# Substitutions in an antibody Fv against Rap guanine nucleotide exchange factor 2

The target is the N-terminal Ras-GEF domain of human Rap guanine nucleotide exchange factor 2: KGHIVIKGTSERLTMHLVEEHSVVDPTFIEDFLLTYRTFLSSPMEVGKKLLEWFNDPSLRDKVTRVVLLWVNNHFNDFEGDPAMTRFLEEFENNLEREKMGGHLRLLNIACAAK

The starting binder is an antibody Fv: VH: QVQLVQSGAEVKKPGASVKVSCKASGYTFTDYLMHWVRQAPGQGLEWMGYINPRSGKTNYHQNFKDRVTMTRDTSISTAYMELSRLRSDDTAVYYCARTFDAGIFLDALDPWGQGTTVTVSS VL: DIVMSQSPSSLSASVGDRVTITCKSSQSLYSKVQRRNLLAWYQQKPGKSPKLLIYWASKLESGVPDRFSGSGSGTDFTLTISSLQPEDFATYYCQQELDDITFGQGTKLEIK

Binder residues carry a VH or VL label, and unlabelled residues belong to the target. Numbering runs sequentially along each chain and follows no antibody scheme. Every structure and outcome here is computed, and nothing has been measured.

The site is mostly helical. One stretch presents R105, L106, N108 and I109, with G101 and G102 at one end and A112 and A113 at the other. Another contributes R65, L68, L69 and N72. Each round modifies the best design so far, called the reference, and is compared with it.

## Round 1: VL R35K

VL R35K leaves predicted binding about the same, so the reference stays. The original CDR-L1 arginine lies against target R65, placing like charges together. Lysine gives up that packing but remains positive and close to R65, so any repulsion probably persists.

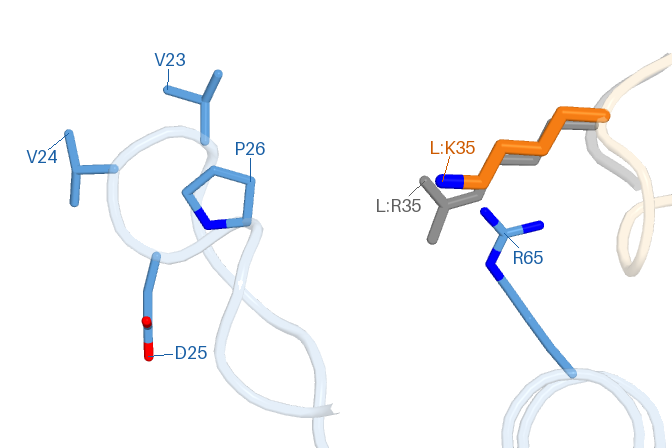
VL R35K is shown with target R65 and V23 to P26, with the old side chain gray, the new one orange and target residues blue. Here and below, any dashes link polar atoms that lie close in one sampled model; the discussion ignores those that don't recur across predictions.

## Round 2: VL R35E

VL R35E is predicted to boost binding and enters the reference. The glutamate makes no lasting target contact in this model, but the positive charge beside R65 is gone. Since lysine brings no benefit, relief of repulsion is the likely explanation.

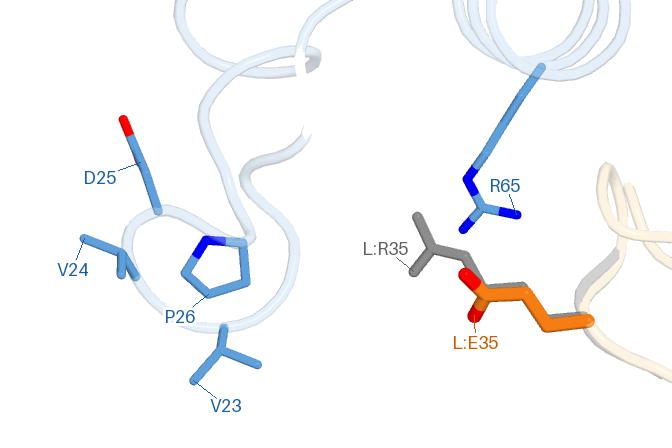
VL R35E is shown with target R65 and V23 to P26.

## Round 3: VH N52H, R54Y, K57R and VL D99E

Combining VH N52H, VH R54Y, VH K57R and VL D99E gives a large predicted loss, and none is kept. In the reference's CDR-H2, VH N52 grazes N108 and A112, VH R54 hydrogen-bonds to the A112 backbone, and VH K57 forms a salt bridge with E92. In CDR-L3, VL D99 hydrogen-bonds to the G101 backbone and to R105.

The variant cannot be placed reliably on the target. Even charge-preserving substitutions alter reach and geometry, which may disrupt these polar contacts, but no single change can be blamed.

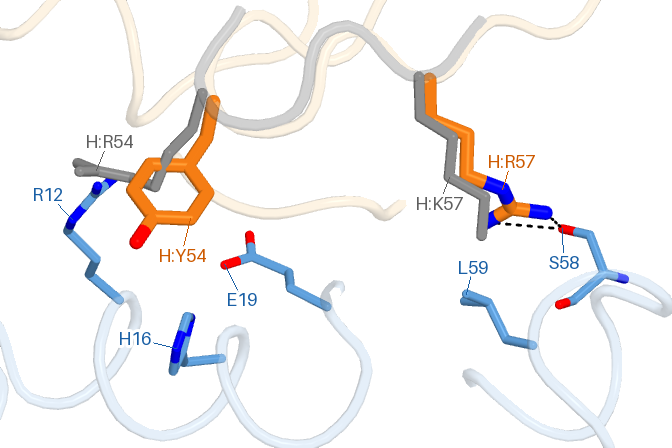
VH R54Y and VH K57R appear with target R12, H16, E19, S58 and L59, with the old binder overlaid on the new pose.

## Round 4: VH A102V and G103S

With VH A102V and VH G103S, the design ranks lower and is set aside. Neither original CDR-H3 residue consistently touches the target. The valine now rests against A113, the serine brushes L106 and I109, and VH F105 reaches R65. These added contacts do not explain the loss, though replacing a flexible glycine might strain the loop in its present surroundings.

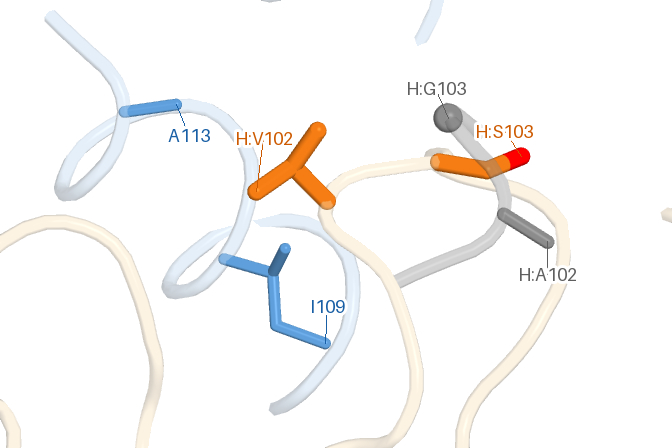
VH A102V and VH G103S appear with target I109 and A113, with the old binder overlaid on the new pose.

## Round 5: VL K32S

VL K32S is computed to be roughly neutral and is not adopted. The CDR-L1 lysine lies against D61, whereas serine hydrogen-bonds to it, plausibly an even trade here. A salt bridge also appears between VH K65 and E96, without a net benefit.

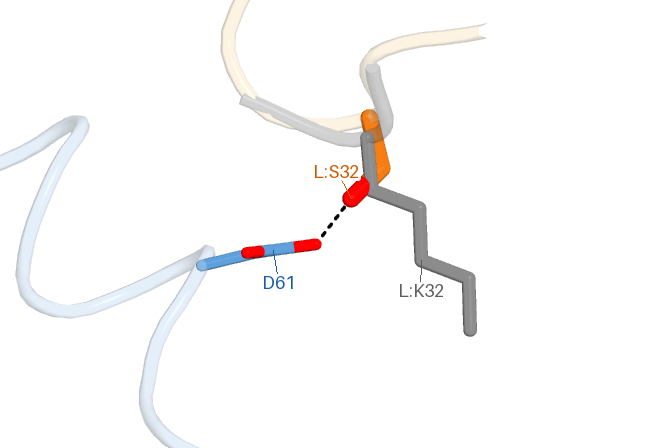
VL K32S is shown with target D61.

## Round 6: VH G103L and VL E97W

VH G103L with VL E97W makes the Fv far less likely to bind, by the model, and both are dropped. In the reference, VH G103 has no stable target partner, while VL E97 in CDR-L3 hydrogen-bonds to R105 through its backbone. The variant has no dependable bound arrangement. Added bulk may distort either loop, but the two effects cannot be separated.

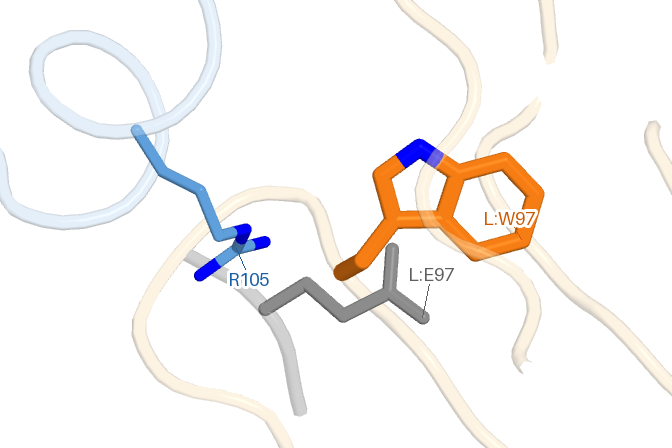
VL E97W is shown with target R105.

## Round 7: VH D31S, L106D, D107S and VL D99K

The set VH D31S, VH L106D, VH D107S and VL D99K ranks far lower, leaving the reference unchanged. Serine at VH 107 loses the aspartate's salt bridge to R105. Lysine at VL 99 loses the hydrogen bonds to G101 and R105, and VH Y50 and VL E97 also let go of R105.

Meanwhile, VH S31 only skims A113, where the aspartate made firmer contact, and VH D106 puts a charge against hydrophobic I109. Dismantling the network around R105 is a plausible cause, although no substitution is tested alone.

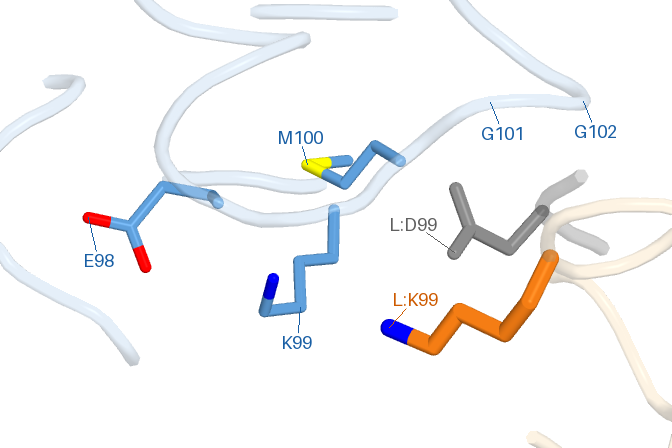
VL D99K is shown with target E98 to G102.

## Round 8: VH A102V, G103S, L109F and VL L38A

Together, VH A102V, VH G103S, VH L109F and VL L38A yield a slight predicted gain, and all are carried forward. Of these residues, only VH V102 consistently touches the target, again at A113. Elsewhere, VL E35 forms a salt bridge with R65 and VH Y50 hydrogen-bonds to N108, while some contacts lapse, including the hydrogen bond from VL S31 to H103.

The first two substitutions are unfavorable by themselves in round 4, so VH L109F, VL L38A or both make the difference. They may act indirectly, by adjusting how CDR-H3 and CDR-L1 sit.

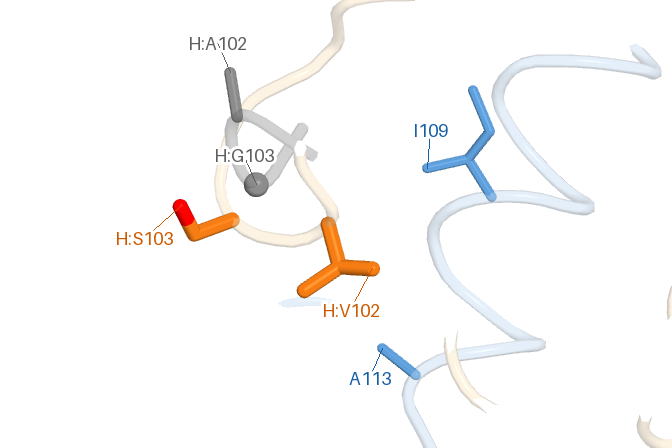
VH A102V and VH G103S appear with target I109 and A113, with the old binder overlaid on the new pose.

## Round 9: VH L106I and VL E97A

VH L106I plus VL E97A is computed to be favorable, and the pair joins the reference. Alanine at VL 97 retains the hydrogen bond to R105, which uses the binder's backbone. Isoleucine at VH 106 stays at the fringe of I109, much like the leucine, and VH D107 loses its contact with I109.

No new contact accounts for the gain. Removing a carboxylate might lower the cost of shedding water, or the isoleucine might steady CDR-H3.

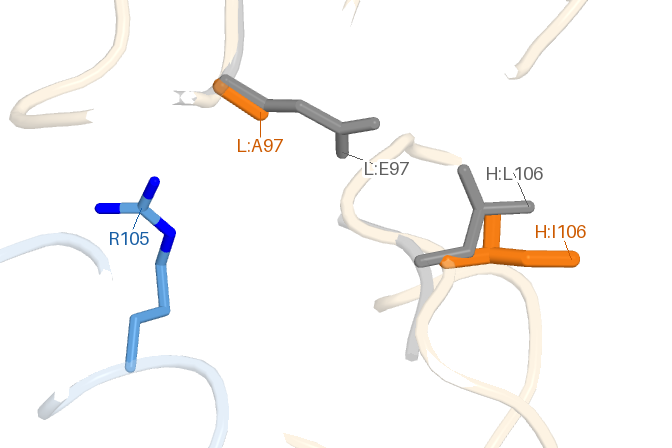
VL E97A and VH L106I are shown with target R105.

## Round 10: VL K32S

On the current reference, VL K32S is predicted to diminish binding and is rejected. As in round 5, a hydrogen bond replaces packing against D61. This time VH H35 separates from R105 and VL V33 from D61 and T64, which apparently outweighs new contacts from VH S103 to N72 and VH F105 to L106. The same local exchange can thus fare differently once other residues change.

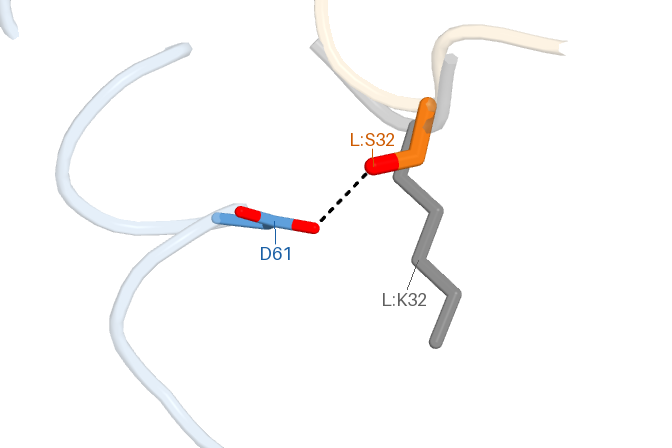
VL K32S is shown with target D61.

## Round 11: VH M34I and F100K

With VH M34I and VH F100K, the design ranks slightly higher and becomes the reference. Neither position, in CDR-H1 and CDR-H3 respectively, holds a target contact before or after. However, VH N52 gains a hydrogen bond to the N108 backbone, the VH I104 backbone gains one to N72, and VH R54 settles against A112. VL K32 and VL V33 both withdraw from D61. A small shift in the loops could explain this, though neither substitution can take sole credit.

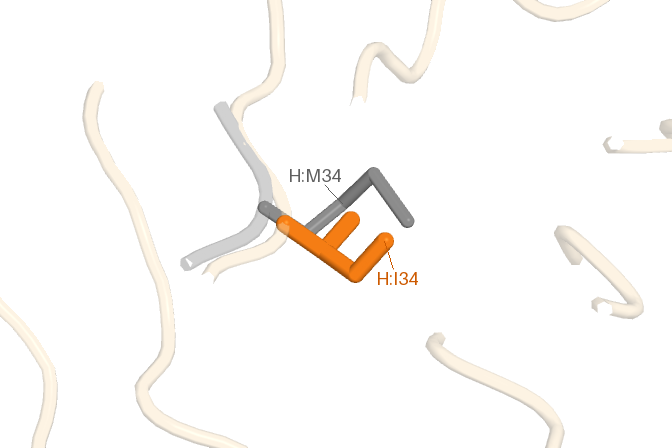
VH M34I is shown, with no target residue near enough to draw.

## Round 12: VH R54F and T99F

A large predicted loss follows from VH R54F and VH T99F, so both are discarded. Phenylalanine at VH 54 still touches A112 but cannot donate arginine's hydrogen bond, and the K114 contact disappears. At VH 99, threonine meets only I109, whereas the ring also reaches R105.

Although some hydrophobic contacts form elsewhere, VH H35 loses R105, VH Y50 its packing with N108, and VH N52 its bond to the N108 backbone. The missing donor, crowding near R105 or both may be responsible.

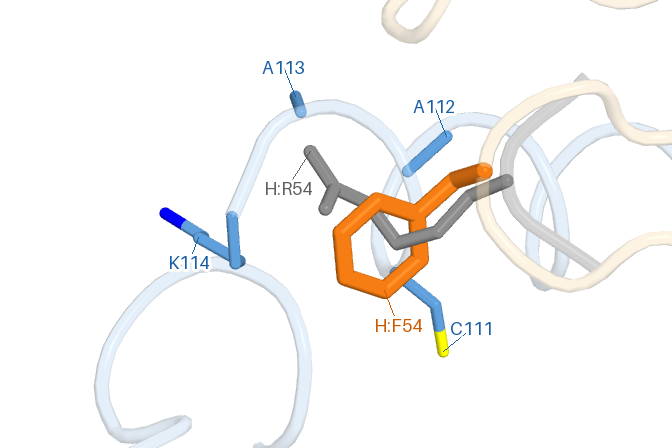
VH R54F is shown with target C111 to K114.

## Round 13: VL K32Q and A97Q

VL K32Q with VL A97Q ranks about level with the reference, which is retained. VL 32 keeps its hydrogen bond to R65, and VL 97 keeps its bond to R105. Both use the binder's backbone, which probably explains why glutamine is tolerated. Elsewhere, VH D107 trades packing with R105 for I109, and VH N52 loses its bond to the N108 backbone.

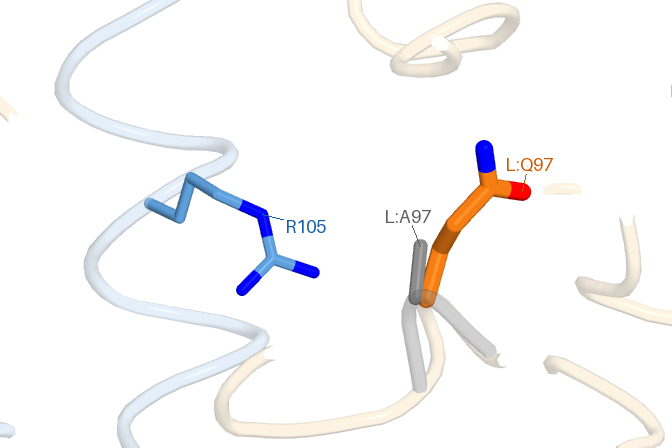
VL A97Q is shown with target R105.

## Round 14: VH L33P, D107S and VL R36K, L98Y

The combination of VH L33P, VH D107S, VL R36K and VL L98Y is computed to be strongly unfavorable and is not kept. In the reference, VH L33 lies against N108 and I109, and VH D107 pairs with R105. VL L98 only grazes G102 and R105, and VL R36 has no persistent target partner.

The variant's placement is too uncertain to interpret. Proline may distort CDR-H1, and serine cannot supply the charge that complements R105, but the VL changes could also contribute.

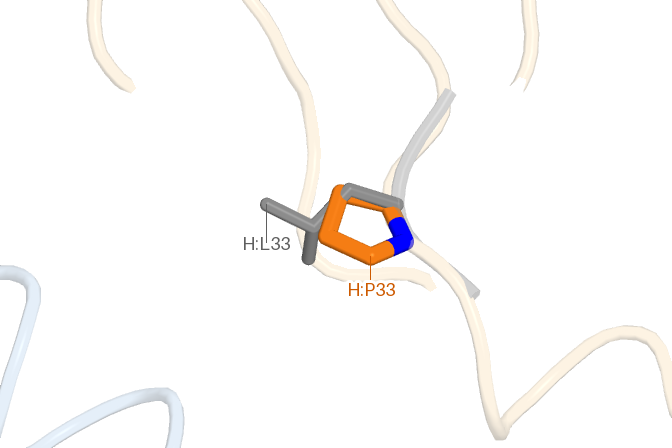
VH L33P is shown with the old binder overlaid on the new pose and no target residue near enough to draw.

## The resulting design

The best design overall is the reference from round 11: VH: QVQLVQSGAEVKKPGASVKVSCKASGYTFTDYLIHWVRQAPGQGLEWMGYINPRSGKTNYHQNFKDRVTMTRDTSISTAYMELSRLRSDDTAVYYCARTKDVSIFIDAFDPWGQGTTVTVSS VL: DIVMSQSPSSLSASVGDRVTITCKSSQSLYSKVQERNALAWYQQKPGKSPKLLIYWASKLESGVPDRFSGSGSGTDFTLTISSLQPEDFATYYCQQALDDITFGQGTKLEIK

It carries VH M34I, F100K, A102V, G103S, L106I and L109F, together with VL R35E, L38A and E97A. By the model, it is far more likely to bind than the starting Fv, and its interface is predicted with confidence.

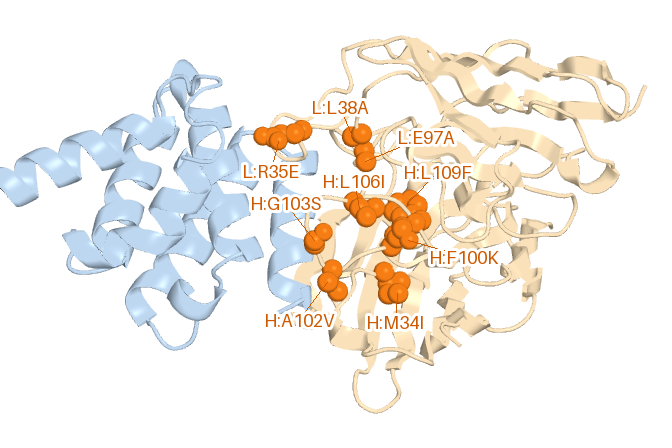
The final complex shows the target in pale blue and the binder in pale orange, with side chains that differ from the start as orange spheres.

## What this target wants from a binder

The predictions favor acidic partners for the target's arginines. VH D107 forms a salt bridge with R105, which is also surrounded by VH H35, VH Y50, VL I101 and the backbones of VL A97 and VL D99. Near R65, glutamate at VL 35 is preferred to arginine or lysine.

The favored design covers nonpolar surface with hydrophobic side chains: VH L33 on I109, VH V102 on A113, VH F105 on L69, and VH I104 and VL V33 on L68 and L106. Polar groups secure the rest, with VL D99 bonding to the G101 and G102 backbones, VH Y50 and VH N52 to N108, VH R54 to the A112 backbone, and VH K57 to E92.

VL 97 accommodates alanine or glutamine, and positions without direct contact are worth varying, though their effects can depend on context. The predictions disfavor combinations that remove VH D107, replace VL D99 or VH R54, or put bulky side chains at VH 99, VH 103 or VL 97, although none of these changes is tested alone.